The starting design was a 73-residue helical minibinder against a bacterial hexapeptide repeat-containing acetyltransferase, and it met the target mainly through its second helix.

Target sequence: MGSFSYLGNAHIAHTSIGRFCSIAPYLFCGAGIHPTNFVSTSPVFYSILNQCGVSFSNKNHFEEHKETVIGHDVWIGNRVFIKDGIKIGHGAVLGAGTVVTKDVPDYAIVAGVPAKLIRFRFPEEAIEKLLKIQWWHWTEEKLRAAQPFFAQSDIDVFIKWAFDSAEIGKEVSL

Starting binder sequence: RSILEQQVELFMEVVERVKGEFPNLADTPEEELRDVGEGFFYMLLADNPDFLNKSDEEKKALFEQQIRERVGQ

In silico complex, binder last:
């Protein structure tokens, strides 16, 4: 699986996106829609972006420290909008049609307009361990070895294997 | 006032009229509602290349349609 999946038009500017993300069509994110991301034959749309005062072509309105960040293992549904400067946590799920106006915590499932927290994917303790493991940084060799543990639904089995295979295990409660 | 700000103001007029039907909008601070309006504007513009040439009433009707389709009651 690639880190990105674009099924149709996507409008992305000033955004870093992590690995293992599943992104449905029509994602809109970044400070002002960049004209090159809208490969449109309509010159009206292109000139509108330049006139809005939030377009990418006017860099004085968009400082570099306002970059949008999408973490690793993020699932994004169809037709999602993400406000500029927002952080989307690792493992987050953005439901279809969601308008994200605030940062999304790691492993949070959010939906709606504006986005609201529905729940977390895993218990807090499991999330903490997954964030320590950071499996999205593993080598391809280790990911292949781990495949059986990705292919099952018991997160504690995956976590145990991950710690055992790293020879870190559970550190004696430091 | 920028073109974006003008469109967001039209969106805000619609919100004030309909927010009684939509608790998510009624409970949302104005600055956050303006962010929603920005998102809807870009989505409408992508789907309707001539959006900016429409009358204010036509634009507000499209914003209202977006609210009714995408915002939970």

The structures and binding effects described here all came from prediction, and none from a laboratory test.

At one end of helix 2, the binder's E32 hydrogen-bonded to target T101 and formed a salt bridge with target K102, while its D35 paired with target K83. A hydrophobic stretch followed, with V36 against the target's V113 and P114, F40 against its V99 and V113, M43 on its F28 and F81, and A46 on its F28. Binder D47 then formed a salt bridge with target R79. From helix 3, V71 touched target V113, and R70 hydrogen-bonded to the backbone of target R79, bringing two positive charges close together.

Each variant was made from the best design up to that point, which I'll call the template, and compared with it.

## Variant 1: Q6->E

Computed against the template, Q6->E was roughly flat for binding. This helix 1 position had no lasting contact with the target as either glutamine or glutamate, so the new charge had no obvious partner. The pose shifted and binder Y42 came to rest on target F81, without a net benefit. The starting design remained the template.

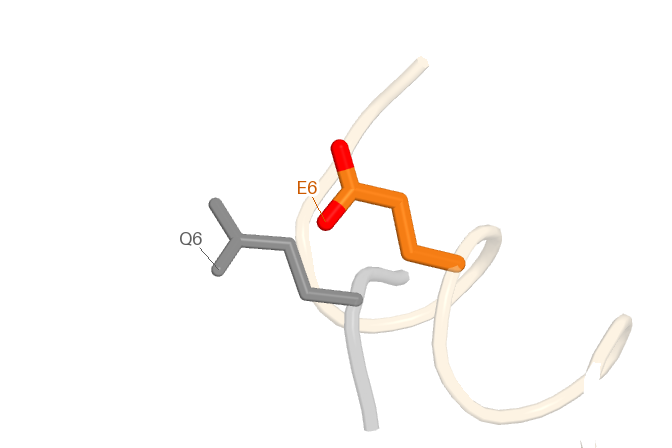
The binder's Q6->E, with no target residue near enough to draw; close-ups show the old side chain in gray, the new one in orange and target residues in blue. Throughout, dashed lines are the polar contacts of just the one model drawn; the text goes by what most predictions agree on, which may be fewer bonds.

## Variant 2: G39->A and L45->R

With G39->A and L45->R in the binder, the complex was predicted to be more stable. Both sit in helix 2. Glycine 39 had only grazed target F81, whereas alanine packed against the ring. Alanine also favors a helix more than glycine does, so it could have helped in two ways.

Position 45 gave up leucine's contact with target I48, and the arginine only brushed target T41. The pose moved, again bringing binder Y42 onto target F81. The alanine is the easier replacement to rationalize, but neither was tested alone. Both were carried forward.

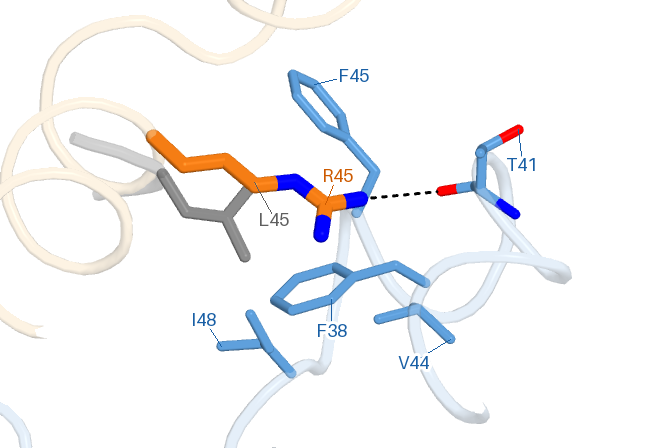
The binder's L45->R, with target F38, T41, V44, F45 and I48.

## Variant 3: S2->M, D35->Q and R45->W

Predicted affinity after S2->M, D35->Q and R45->W stood below that of the template. In helix 2, D35 had packed against target K83 and T101 and formed a salt bridge with the lysine. Neutral glutamine still touched K83 but lost the bridge and the T101 contact, a plausible cost. Tryptophan at 45 found no steady partner despite its size, and position 2, near the N-terminus, stayed off the interface. None of the three was kept.

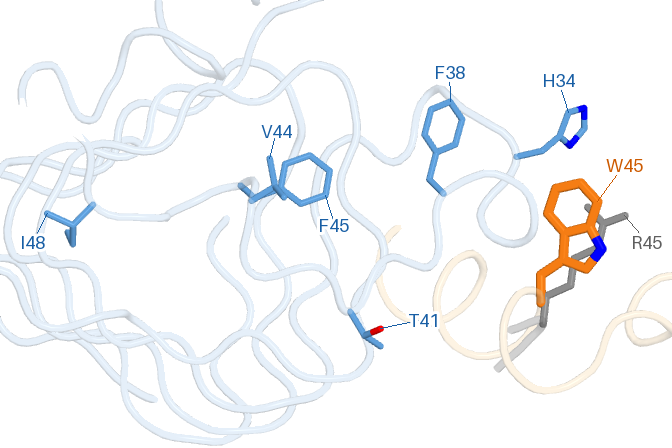
The binder's R45->W, with target H34, F38, T41, V44, F45 and I48.

## Variant 4: E32->D, D47->L and R70->Q

The combination of E32->D, D47->L and R70->Q computed as strongly negative for binding. No reliable pose emerged, so only the old contacts can be described. E32 had reached target T101 and K102, D47 had paired with target R79, and R70 had hydrogen-bonded to the backbone of target R79 and G97.

Aspartate has a shorter reach than glutamate, and leucine cannot form a salt bridge. Disturbing several polar anchors at once may have been too much, though the blame can't be divided among them. The template was unchanged.

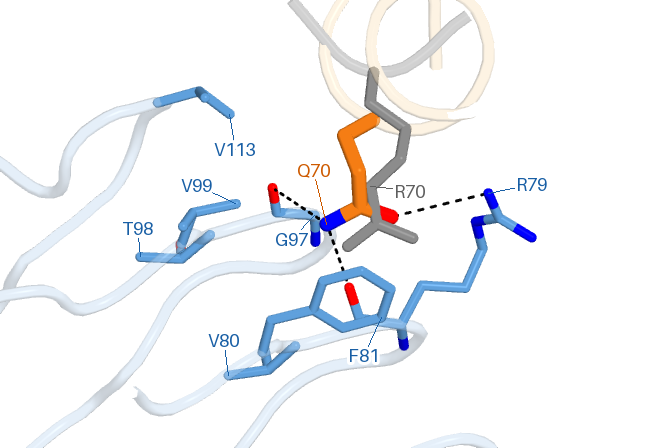
The binder's R70->Q, with target R79, V80, F81, G97, T98, V99 and V113.

## Variant 5: E32->V and F51->I

Once the binder acquired E32->V and F51->I, the modelled complex was less stable. Valine at 32 kept the contact with target P114, but had no polar group for the hydrogen bond to T101 or the salt bridge to K102. Loop position 51 made no steady target contact before or after. I would suspect the lost glutamate, although an effect of F51->I on the binder's own fold can't be excluded. Both were dropped.

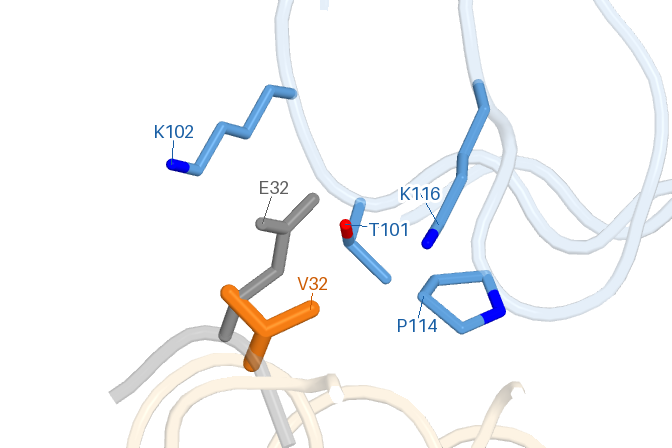
The binder's E32->V, with target T101, K102, P114 and K116.

## Variant 6: E9->D and P29->D

After E9->D and P29->D, expected affinity was above the template's. Position 9 lies in helix 1 and position 29 in the loop before helix 2, and neither engaged the target in either form. The contacts therefore don't explain the gain. An aspartate just ahead of a helix can stabilize its first turn, but that is only a guess here. This variant became the template.

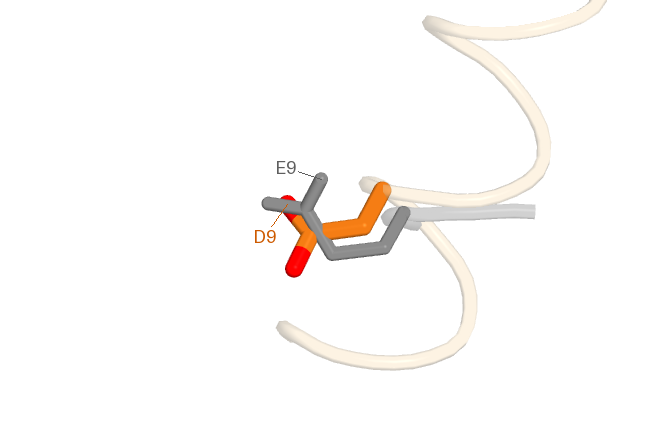
The binder's E9->D, with no target residue close enough to be drawn.

## Variant 7: E32->Q, M43->S and R70->H

Set against the template, E32->Q, M43->S and R70->H were negative for computed binding. Glutamine at 32 preserved the hydrogen bond to target T101 and touched K102, but without a salt bridge. Serine at 43 hydrogen-bonded to target R79 while giving up methionine's packing on the F28 and F81 rings. Histidine at 70 lost the backbone hydrogen bonds and only skimmed target V113.

Binder E38 and A39 picked up contacts with target F81 and V99, respectively, which apparently did not offset the losses. The variant was set aside.

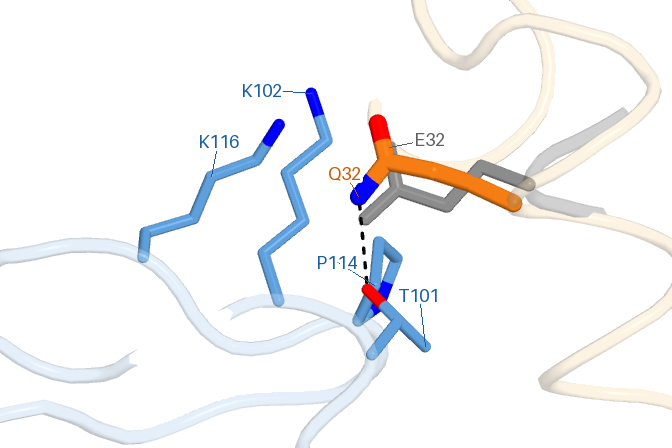
The binder's E32->Q, with target T101, K102, P114 and K116.

## Variant 8: D35->S and A39->P

A binder carrying D35->S and A39->P was predicted to form a far less stable complex, and could not be placed on the target with confidence. Serine removed the charge that had paired with target K83. Proline, which lacks a backbone NH and tends to kink helices, landed in the middle of helix 2 where alanine had met target F81. Either could have done damage, and the template stayed as it was.

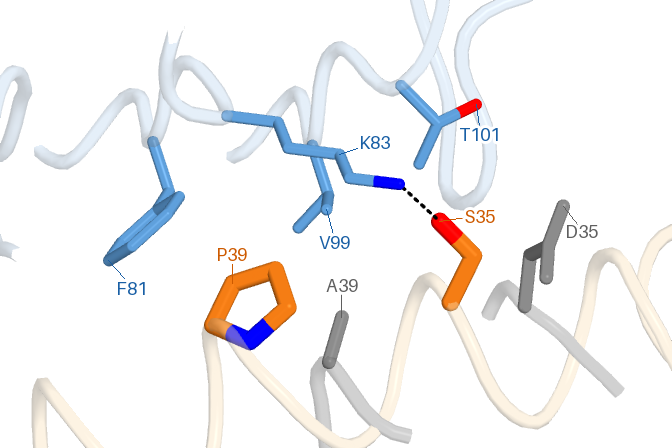
The binder's D35->S and A39->P, with target F81, K83, V99 and T101.

## Variant 9: R70->W

R70->W alone put modelled affinity below that of the template. Tryptophan packed against target R79, G97 and V99, and binder N24 gained a hydrogen bond to the backbone of target V113. However, arginine's hydrogen bonds to the R79 and G97 backbone were gone. Relieving the like-charge pairing and adding packing were not enough, perhaps because a rigid, bulky ring suits this spot less well than a flexible chain. Arginine stayed.

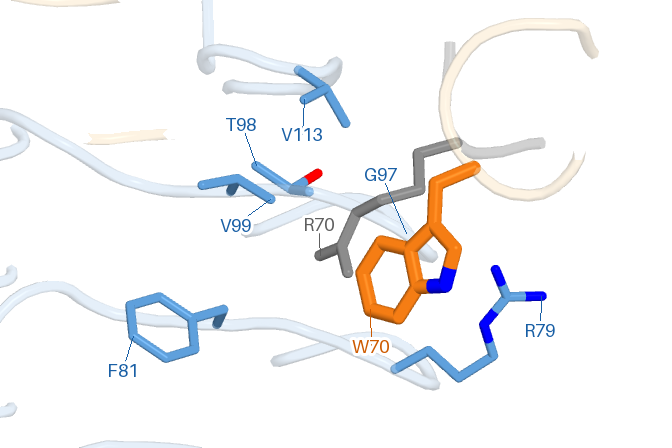
The binder's R70->W, with target R79, F81, G97, T98, V99 and V113.

## Variant 10: A39->F and A46->T

In the computed comparison, A39->F with A46->T was heavily negative for binding. Phenylalanine at 39 reached target V99 as well as F81, but the pose shifted. Threonine at 46 lost alanine's contact with target F28, binder M43 came off target F28 and F81, and binder Y42 left target A31.

Binder N24 made new contacts with target V113, P114 and K116. My reading is that extra bulk on the binding face pried helix 2 away from the aromatic patch, and contacts at the edge were a poor substitute. Neither replacement was retained.

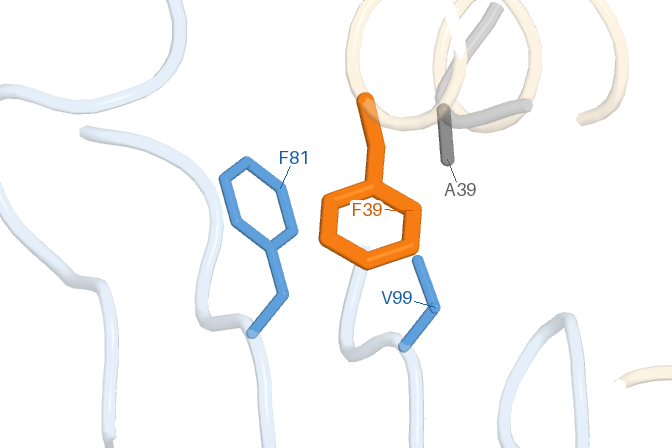
The binder's A39->F, with target F81 and V99.

## Variant 11: Q66->M

Given Q66->M, the complex was expected to be more stable. This helix 3 residue had no steady target contact as glutamine or methionine. The one new interaction was elsewhere, a hydrogen bond from binder N24 to the backbone of target V113. That bond had also appeared in variants 9 and 10, so it is a weak explanation, and the effect may have been indirect. M66 joined the template.

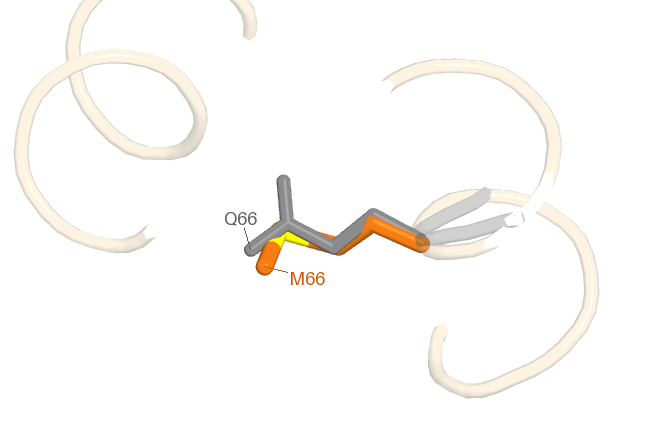
The binder's Q66->M, with the old binder laid onto the new pose and no target residue near enough to draw.

## Variant 12: V71->Y

With V71->Y, predicted affinity fell far below the template's. Valine in helix 3 had packed against target V113. Tyrosine kept that contact and added a hydrogen bond to the V113 backbone, but binder N24 lost its own bond to that residue, and binder R70 lost its bond to the backbone of target R79. The larger side chain probably unsettled its neighbors, so V71 was kept.

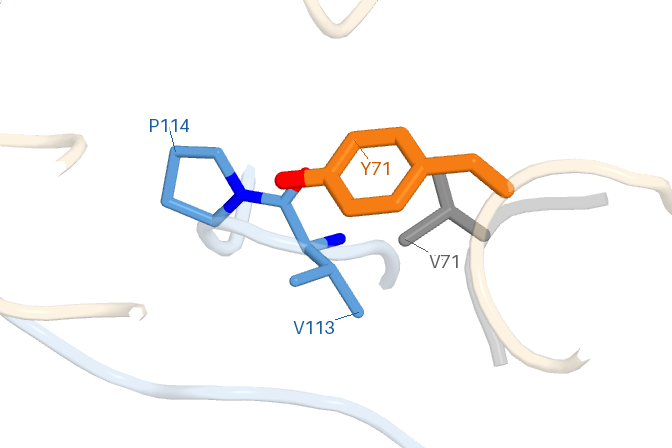
The binder's V71->Y, with target V113 and P114.

## Variant 13: A39->M

The computed effect of A39->M on binding was sharply negative. Methionine extended beyond target F81 to K83, V99 and T101, while binder Y42 lost its contact with target F28. This single replacement shows that touching more of the target need not mean fitting it better. Where helix 2 lay this close to the surface, a long side chain likely acted as a wedge. The template kept its alanine.

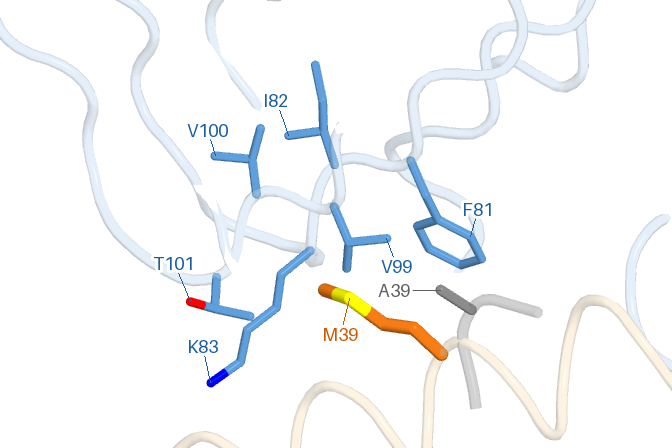
The binder's A39->M, with target F81, I82, K83, V99, V100 and T101.

## Variant 14: A46->L

On taking up A46->L, the binder was predicted to form a much less stable complex. Leucine still packed on target F28 and also reached H11, with no contact lost elsewhere. The contacts alone don't account for so large a drop, though a branched side chain may have sat awkwardly where a methyl group had fitted. It was not carried forward.

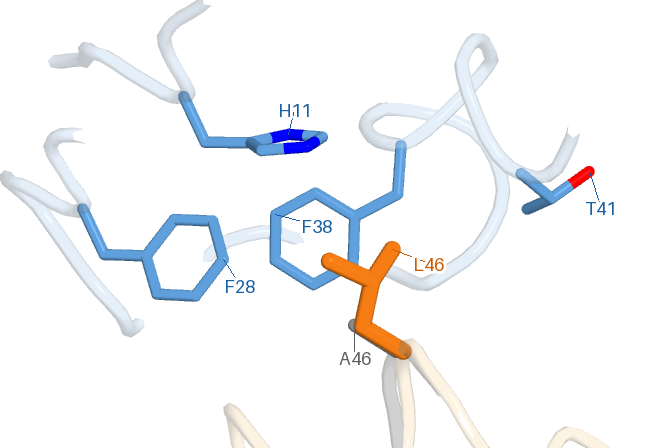
The binder's A46->L, with target H11, F28, F38 and T41, and the old binder laid onto the new pose.

## Variant 15: A26->K, M43->F and R70->M

Modelled affinity after A26->K, M43->F and R70->M stood above that of the template. Phenylalanine at 43 kept methionine's contacts with target F28 and F81 and added R79, V80 and V99, a sensible match of a ring to a largely hydrophobic patch. Methionine at 70 gave up the backbone hydrogen bonds but still packed on target G97, with no positive charge beside R79. Loop position 26 stayed off the target.

Elsewhere, the salt bridge between binder D47 and target R79 was back, and binder E38 and A39 gained contacts with target F81 and V99, respectively. The N24 hydrogen bond, binder T28's contact with target P114 and the E32 bridge to target K102 were lost. No replacement can be credited individually, and all three entered the template.

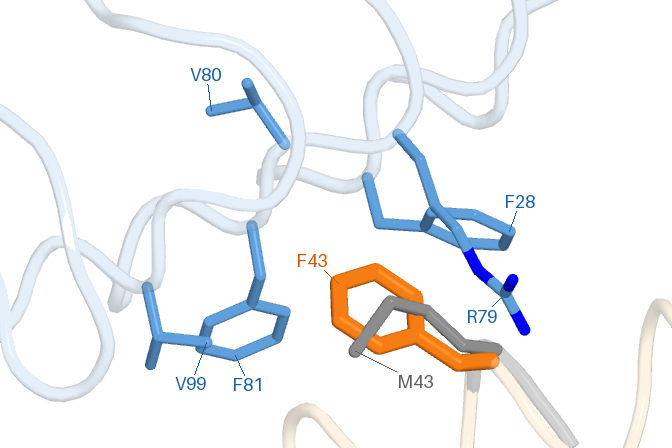
The binder's M43->F, with target F28, R79, V80, F81 and V99, and the old binder laid onto the new pose.

## Variant 16: A39->S

Relative to the template, A39->S computed as very negative for binding. Serine touched the same target residues as alanine, F81 and V99, and binder Y42 even gained a contact with target G32. Bulk is an unlikely cause this time. More plausibly, a hydroxyl was buried against hydrophobic side chains without a hydrogen-bond partner, and serine is also a poorer helix former. Alanine stayed.

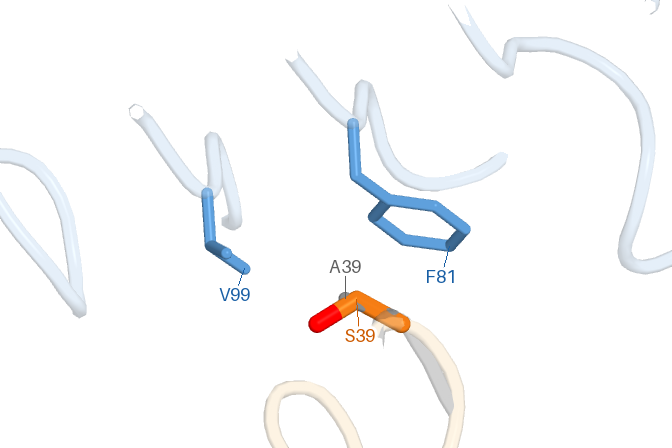
The binder's A39->S, with target F81 and V99.

## Variant 17: D35->Y, F43->W and M70->N

With D35->Y, F43->W and M70->N installed, the predicted complex was far less stable. Tyrosine at 35 touched target K83 but lost the salt bridge and the T101 contact. Tryptophan at 43 reached target G97 and no longer met F28, while asparagine at 70 left G97 and scarcely touched V113. Each replacement surrendered something, so this doesn't show that tryptophan alone was too large. All three were discarded.

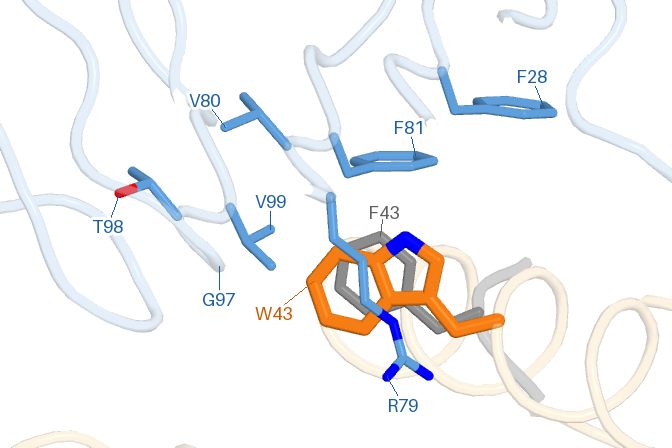
The binder's F43->W, with target F28, R79, V80, F81, G97, T98 and V99.

## Variant 18: F41->D, Y42->F and A46->F

Expected affinity after F41->D, Y42->F and A46->F was lower than the template's. Aspartate at 41 lost phenylalanine's packing on target P35. Without its hydroxyl, residue 42 kept target F28 but lost the hydrogen bond to the I33 backbone and the contact with F81. Phenylalanine at 46 met target Y26 instead of F28.

Binder F43 also came off target V80, although E32 regained its salt bridge with target K102. Looser packing along helix 2 is the likely explanation, and the template was unchanged.

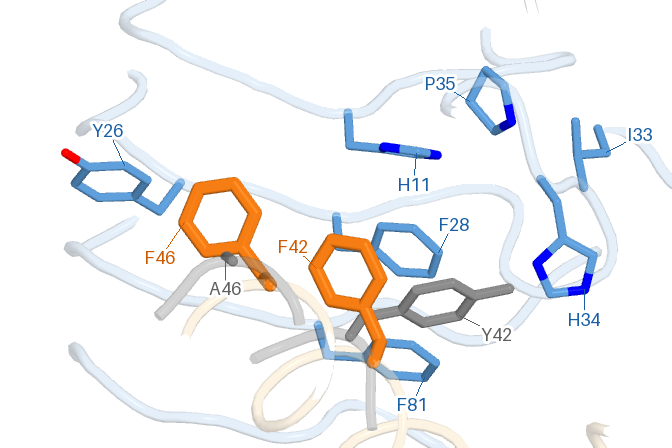
The binder's Y42->F and A46->F, with target H11, Y26, F28, I33, H34, P35 and F81.

## The resulting design

The best design overall was variant 15, which carried E9->D, A26->K, P29->D, G39->A, M43->F, L45->R, Q66->M and R70->M. Its interface was modelled with confidence, and its predicted binding was far better than the starting design's.

Final binder sequence: RSILEQQVDLFMEVVERVKGEFPNLKDTDEEELRDVGEAFFYFLRADNPDFLNKSDEEKKALFEQMIREMVGQ

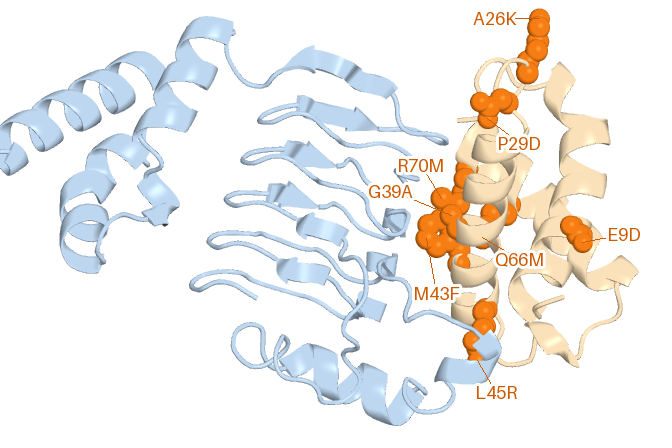
The whole final complex, with the target in pale blue, the binder in pale orange and side chains that differ from the start as orange spheres.

The predictions favored a binder with helix 2 seated closely on the target's F28, F81 and V99. The clearest preference was for a small, nonpolar side chain at binder position 39, where both methionine and serine were heavily penalized in place of alanine. Alanine was also preferred at 46, against target F28, and a compact valine at 71, against target V113.

Larger side chains had their place beside these. The best model had phenylalanine at 43 spanning the hydrophobic patch, and tyrosine at 42 packing on the target's rings and bonding to its I33 backbone. Binder F41 and R45 met target P35, V36 and F40 covered target V113, and a flexible methionine at 70 lay on target G97.

Around that core, the predictions leaned toward keeping binder E32 at target T101, D35 at target K83 and D47 at target R79, although these acids were only ever replaced alongside other residues. They argued against extra bulk at 39, 46 or 71, tryptophan at 70, and a polar group or, probably, proline at 39. Added contacts were no guarantee of improvement, especially when they displaced ones the binder already had.